# Side-chain preferences of a minibinder against a PadR family regulator

A tyrosine projecting from a helix marked the binding site on the target, a PadR family transcriptional regulator from Actinomycetes. The site also took in neighbouring histidines and a loop bearing arginines and a proline.

Target sequence: MKFEHVLLALLALRPYSGYSLRKWLEAEGRFMRSRAHHSQIYRSLARMVTDGWVAYEVDPREGRPDAKVYRLTPQGREVLLEWVHSPYEPPSRFQDPDFMARFGFTAALDPRAAAELVRTELEYRRAQVARSRGRDRTMRFEDPIPEVDPVRAQAAFDRMHEYGMRAVDQWIEWLEDTLHRLEERDDAR

Starting minibinder, 65 residues: MKSLEEVVDDFLDFVEELTPEEWAAIKASGDTLQALLEAFRARGGASEEDLEELKKVYDEFYVVD

Folding the sequences together gives this model.
């Protein structure tokens, strides 16, 4: 997922100034793929204007600098919808902020695409759990540095793995519920 | 000290929080962006190294005179 897709998706909902995009990403976007760097926002907007995906209008303001207010072009809309419908390949880590960004915007634009996204993620996580649950997680040590206590190290990694197993179970539960809700709404249409 | 990301945030807030009197003085200077940067730096907001990035962000988000 490119950062540009996040900006296109935000602009699909309403126009934004660069400042308001920054503020939205700082506050509401903190759960997305990565924290937006200011250079990423302005460089992406500049590139997308050059590529014809985004245009801006001047917002004349008294008592402060006139601002550029960005909006999607027809071409930018096509790029966004192509991304929304593109194949999703689940990453090895399931707590990927990119999934949540894609889910939120996809579900707002096309519930069938959102159901497909959720189903793909759910199937991948079920397969991942089936491969990993019950695996022997005993660590091997060979001339560890003196600071390593093998018993303590194994206990710490067991705690990390326990967290991961609980977290993915919770995630699967949420995915199942979400898929059910999306399919229920789609059936009603 | 402050990261470049934090400096840019502070700068954008500074620009958006200008009073009409402050903006009028900045416009009267004849070089609006330079005057904005000087005003922001006078408040302890940026180092010399930060100025190029601040100019780029301003040029993208706002209308340049």
């Amino acid at each position: 997922m490119k950062f540009e897709h996040v900006l296109l998706a935000l602009l699909a909902l309403r126009p934004y100034s660069g400042y308001s995009l920054r503020k939205w990403l700082e506050a509401e976007g903190r759960f997305m793929r990565s924290r937006a760097h200011h250079s990423q926002i302005y460089r992406s907007l500049a590139r997308m204007v050059t590529d014809g995906w985004v245009a801006y209008e001047v917002d004349p303001r008294e008592g402060r600098p006139d601002a550029k207010v960005y909006r999607l072009t027809p071409q930018g809309r096509e790029v966004l919808l192509e991304w929304v419908h593109s194949p999703y390949e689940p990453p090895s880590r399931f707590q990927d902020p990119d999934f949540m960004a894609r889910f939120g915007f996809t579900a707002a634009l096309d519930p069938r695409a959102a159901a497909e996204l959720v189903r793909t993620e759910l199937e991948y996580r079920r397969a991942q759990v089936a491969r990993s649950r019950g695996r022997d997680r005993t660590m091997r040590f060979e001339d560890p540095i003196p600071e390593v206590d093998p018993v303590r190290a194994q206990a710490a990694f067991d705690r990390m793995h326990e967290y991961g197993m609980r977290a993915v179970d919770q995630w699967i539960e949420w995915l199942e519920d979400t898929l059910h809700r999306l399919e229920e709404r789609d059936d009603a249409r | 000290m402050k990261s470049l990301e934090e400096v840019v945030d502070d700068f954008l807030d500074f620009v958006e929080e200008l009073t009409p009197e402050e903006w009028a003085a900045i416009k009267a200077s004849g070089d609006t962006l330079q005057a904005l940067l000087e005003a922001f730096r006078a408040r302890g907001g940026a180092s010399e190294e930060d100025l190029e990035e601040l100019k780029k962000v301003y040029d993208e988000f706002y209308v340049v005179d």

All structures and changes in binding described here were computed, and none was measured experimentally.

In the starting complex, binder helix 4 lay against that tyrosine, Y42, while helix 1 ran past target Y19, H37 and H38. Binder helices 1 and 2 and the C-terminal tail met the target loop around P65. Each variant was made from the current lead, the best design up to that point, and compared with it.

## The tail and the helices around target H38 and Y42

The Y62F mutation removed the hydroxyl from a tail tyrosine that rested against target P65 and A67. Predicted affinity decreased sharply. The variant could not be placed reliably on the target, so its contacts offered no explanation. The hydroxyl appeared to matter, although it had made no evident hydrogen bond to the target.

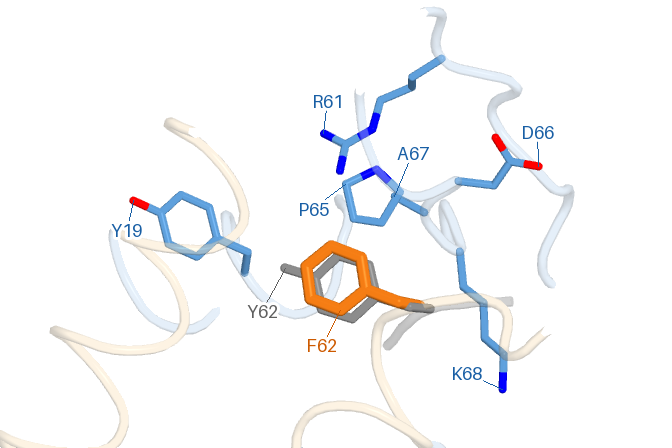
Y62F near target P65 and A67, with the old side chain in gray, the new one in orange and target residues in blue. Dashes in these pictures mark polar contacts in a single prediction; a bond that most other predictions lack is treated as absent in the text.

F61Y added a hydroxyl to a helix 4 ring that sat among target G18, I41, Y42 and L45, its backbone paired with that of target K68. Predicted affinity increased, and the variant became the current lead. Y61 kept the backbone pairing, left L45, reached target Y19 and hydrogen-bonded to target H38. The pocket probably suited a ring with a polar tip because histidine offered a partner at its edge.

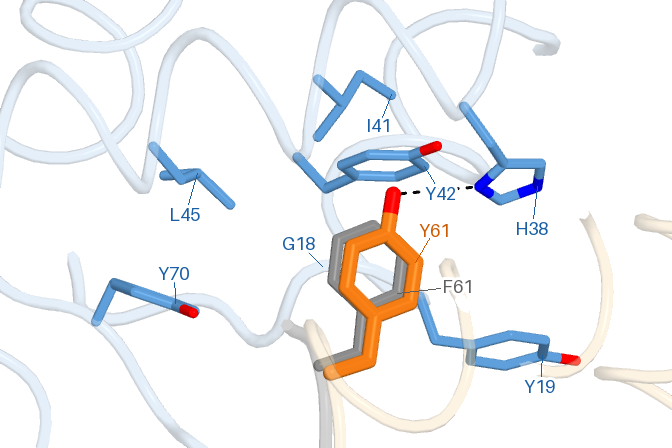
F61Y among target G18, Y19, H38, I41, Y42 and L45.

In helix 4, E53D shortened a glutamate that touched target Y42 and hydrogen-bonded to it. Predicted affinity was essentially unchanged, and E53 was retained. The aspartate made no lasting contact with the target, suggesting that this link to Y42 contributed little.

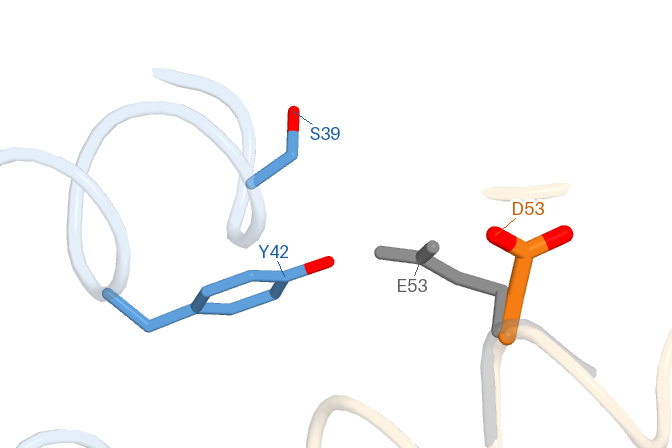
E53D beside target S39 and Y42.

E6M replaced a helix 1 glutamate that only grazed target R35. Predicted affinity stayed about level, and the mutation was not kept. Methionine found no steady partner, so the position probably lay outside the working interface.

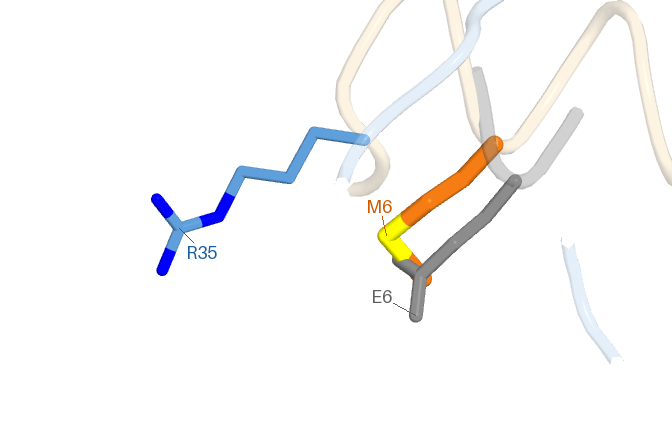
E6M shown with target R35.

V8I and L12I were introduced together in helix 1, where V8 touched target H38 and L12 touched both Y19 and H38. The pair increased predicted affinity and was carried forward. The isoleucines preserved those contacts, and I8 also reached target S39. Nearby, binder D9 exchanged a hydrogen bond to target H38 for one to H37, while binder D13 lost its bond to target Y19. The helix may have fitted more snugly, but neither mutation could be credited alone.

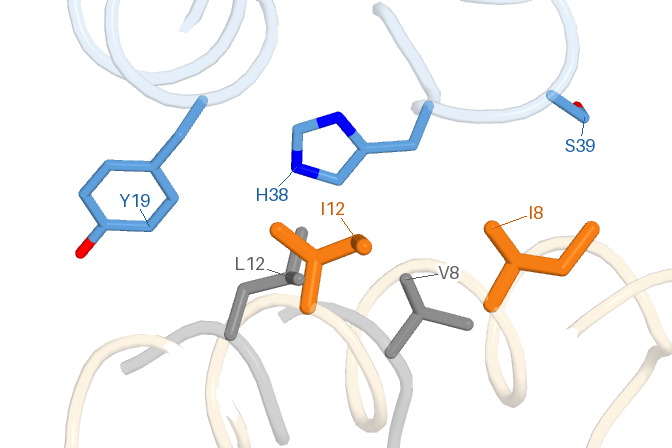
V8I and L12I facing target Y19, H38 and S39.

V57W placed a large indole in helix 4, where valine had leaned on target Y42. A large decrease in predicted affinity followed. W57 spread across target S39, Y42 and R43, but binder E53 lost its hydrogen bond to Y42 and salt bridge to R43, and binder I8 parted from target H38. The bulky ring probably disturbed the seating of both helices despite its wider reach.

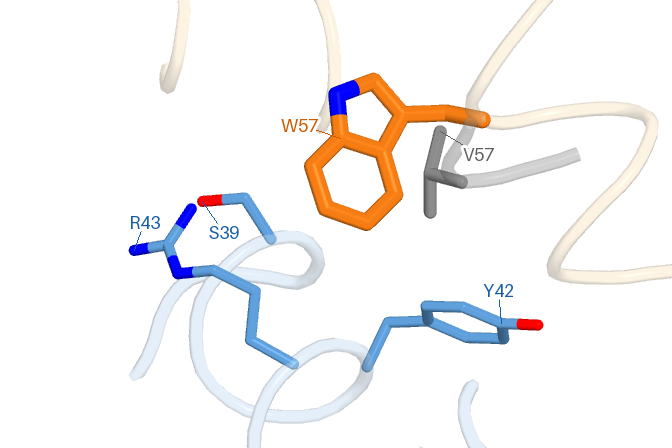
V57W alongside target S39, Y42 and R43.

Y62R exchanged the tail ring lying on target P65 and A67 for a flexible, positively charged side chain. Predicted affinity decreased steeply. Arginine gave up that packing and merely brushed target D66 and K68. A flat ring suits a proline surface, and its loss plausibly contributed, although Y62F had shown that a ring alone was insufficient.

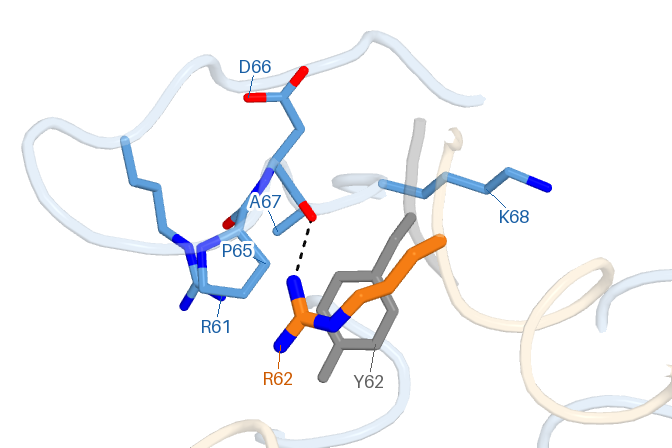
Y62R near target P65, D66, A67 and K68.

E60V put a small hydrophobic residue in place of a helix 4 glutamate that touched target Y42 and A46 and hydrogen-bonded to target K68 and Y70. Predicted affinity increased, making this variant the current lead. V60 settled against target Y42 and L45 and kept a backbone hydrogen bond to Y70, while binder D59 gained a salt bridge to K68. This largely nonpolar patch probably accommodated valine more readily than a carboxylate, which is costly to remove from water.

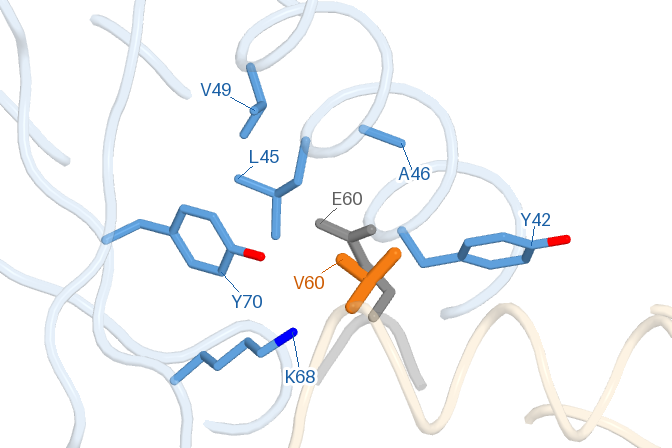
E60V with target Y42, L45, A46, K68 and Y70.

E5A and Y62S together trimmed a helix 1 glutamate touching target H37 and the tail tyrosine over target P65 and A67. The result was a large decrease in predicted affinity. A5 still touched H37, whereas S62 traded the ring's packing for a hydrogen bond to the backbone of target D66. Binder V63 lost its own backbone pairing with D66. Earlier results at position 62 pointed to the serine, but the effects were not separated.

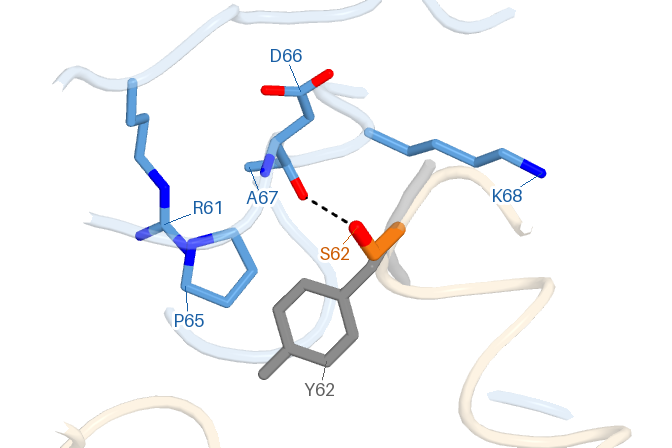
Y62S beside target P65, D66 and A67.

V60P introduced proline where valine contacted target Y42 and L45. This greatly decreased predicted affinity. P60 retained Y42 and the backbone hydrogen bond to target Y70 but no longer reached L45. Proline lacks an amide hydrogen and restricts the backbone, so it may also have distorted the end of helix 4 next to binder Y61.

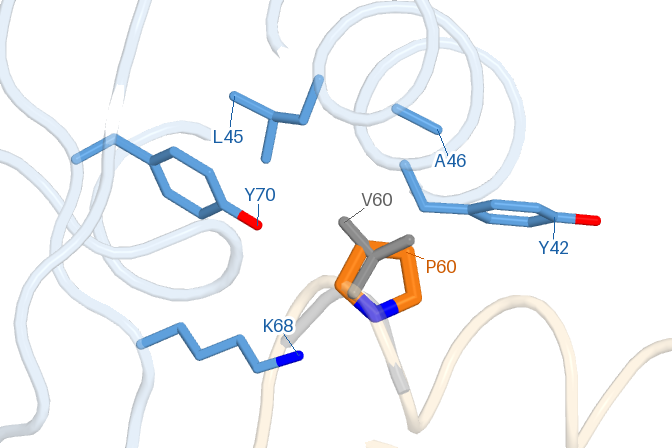
V60P near target Y42, L45 and Y70.

V57P made the same substitution a turn earlier, at the valine resting on target Y42. Predicted affinity hardly moved, and V57 stayed. Proline maintained the Y42 contact, and although binder E53 lost its hold on that ring, binder Y61 gained a hydrogen bond to the backbone of target G18. Taken with V57W, this suggested that compactness mattered most at position 57.

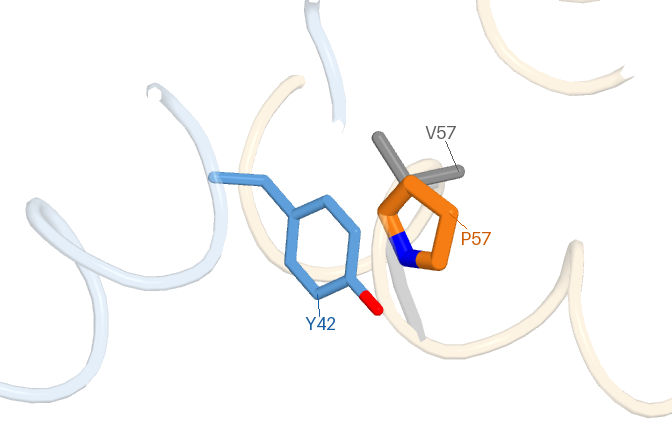
V57P next to target Y42.

## The basic loop and the polar rim

In helix 2, W23F reduced a tryptophan that covered target G63, R64 and P65 and hydrogen-bonded to the R64 backbone. There was no appreciable change in predicted affinity, and W23 was kept. Phenylalanine covered the same residues without the hydrogen bond, and binder Y58 came into contact with P65. Aromatic packing therefore seemed to be the main contribution of this position.

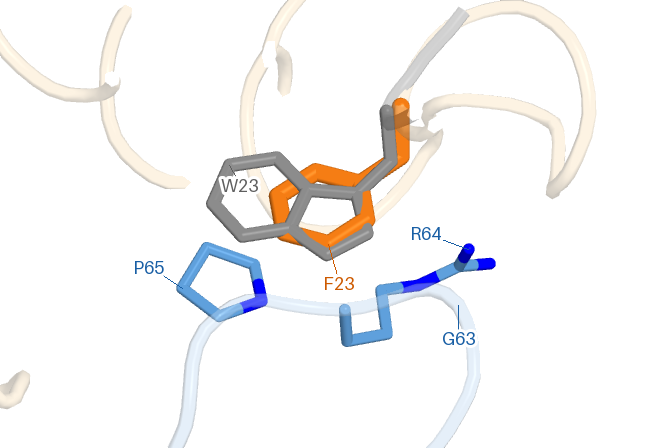
W23F against target G63, R64 and P65.

D59K reversed the charge of a helix 4 aspartate that held target K68 through a salt bridge and a backbone hydrogen bond. Predicted affinity remained about the same, leaving the current lead in place. Only the backbone bond survived. The salt bridge was probably worth little, as is common for ion pairs exposed to water.

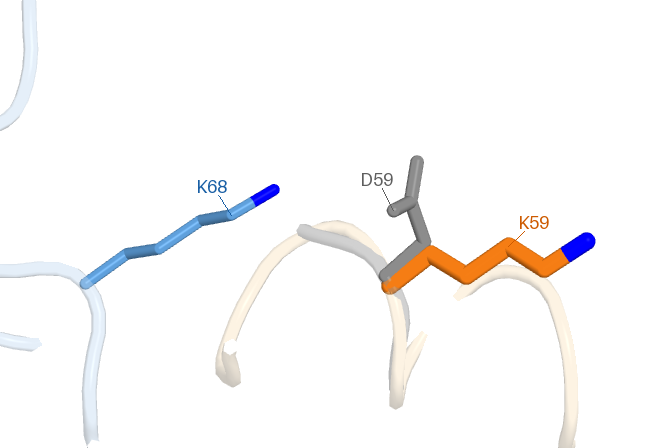
D59K beside target K68.

E16R reversed a charge in helix 1, where glutamate touched target Y19 and formed salt bridges with target R61 and R64. Predicted affinity decreased. R16 hydrogen-bonded to Y19 and, through its backbone, to R64, but the salt bridges were gone and its positive charge lay near R61. The new bonds apparently could not offset the poorer electrostatics.

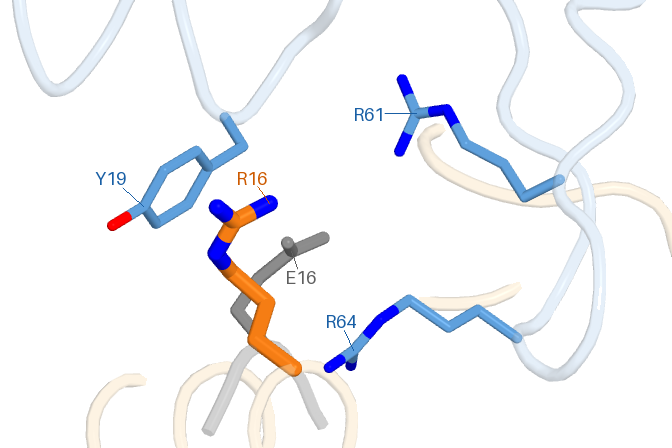
E16R with target Y19, R61 and R64.

E53K and Y61F were combined in helix 4. E53 had been hydrogen-bonded to target Y42 and paired with R43, while Y61 had been hydrogen-bonded to target H38. Together the mutations decreased predicted affinity. Both new residues preserved the packing but lost those polar links. The result agreed with the earlier gain from F61Y, although placing lysine near R43 may also have contributed.

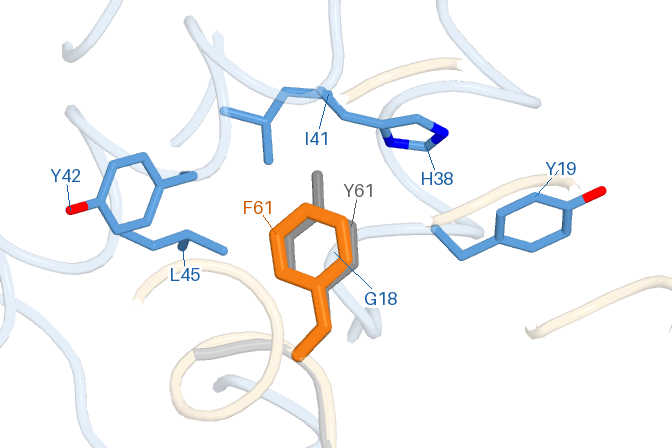
Y61F among target G18, H38, I41 and Y42.

V15R replaced a helix 1 valine that sat against target P65. Predicted affinity decreased with this change. Arginine still touched P65 but brought its charge close to target R61 and R64, and binder W23 lost its hydrogen bond to the loop. As with E16R, repulsion from the target's arginines was a likely cause.

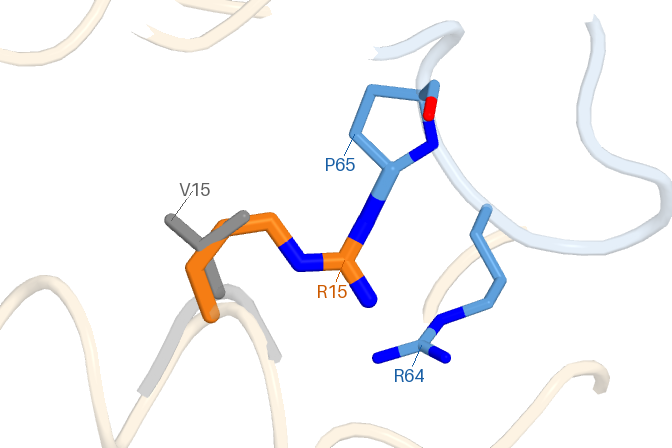
V15R near target R64 and P65.

E16A cut back to a methyl group the glutamate that contacted target Y19, R61 and R64. The variant showed a decrease in predicted affinity. Alanine touched only Y19, and binder D9 lost hydrogen bonds to target H37 and H38. Because no positive charge had been added, the results at position 16 together suggested that the salt bridges themselves were useful.

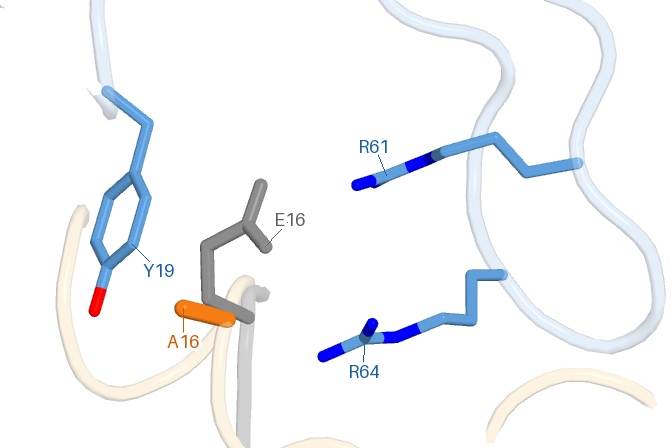
E16A facing target Y19, R61 and R64.

E5Q neutralised the helix 1 glutamate lying against target H37 while preserving its size. Predicted affinity decreased. Glutamine shifted from H37 to target H38 and S39, hydrogen-bonding to the serine's side chain and backbone. Loss of the charge or of the H37 contact may have mattered, but the contacts did not clearly explain the result.

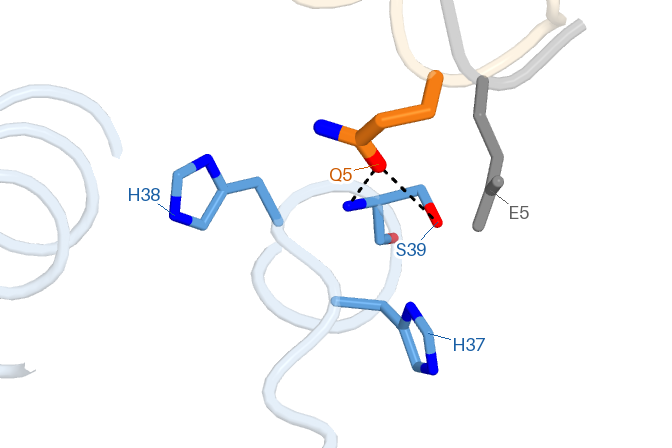
E5Q alongside target H37, H38 and S39.

## The interface as a whole

The best design carried V8I, L12I, E60V and F61Y, and its predicted affinity was much higher than that of the starting minibinder. Its interface was modelled with confidence.

Final sequence: MKSLEEVIDDFIDFVEELTPEEWAAIKASGDTLQALLEAFRARGGASEEDLEELKKVYDVYYVVD

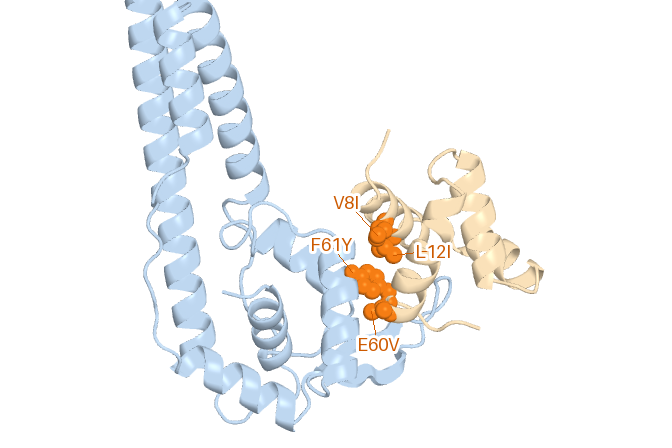
The final complex, with the target in pale blue, the binder in pale orange and the side chains changed by V8I, L12I, E60V and F61Y as orange spheres.

The predictions favored a binder that met the target helix from H38 to L45 with modestly sized hydrophobic side chains: isoleucines at 8 and 12, tested only as a pair, a compact residue at 57 and valine at 60. They preferred tyrosine at 61, where the hydroxyl reached target H38, and at 62, over target P65 and A67, where every variant lacking it fared far worse. The backbones of binder residues 61 and 63 paired with those of target K68 and D66.

At the target's basic loop, the predictions favored glutamate at binder position 16, valine over arginine at 15 and an aromatic ring at 23. Near target H37, they preferred glutamate to glutamine at binder position 5. Positions 6, 53 and 59 tolerated the single mutations tried. The changes to avoid, by these predictions, were positive charge at 15 or 16, loss of the acid at 16, a bulky ring at 57, proline at 60 and replacement of Y62.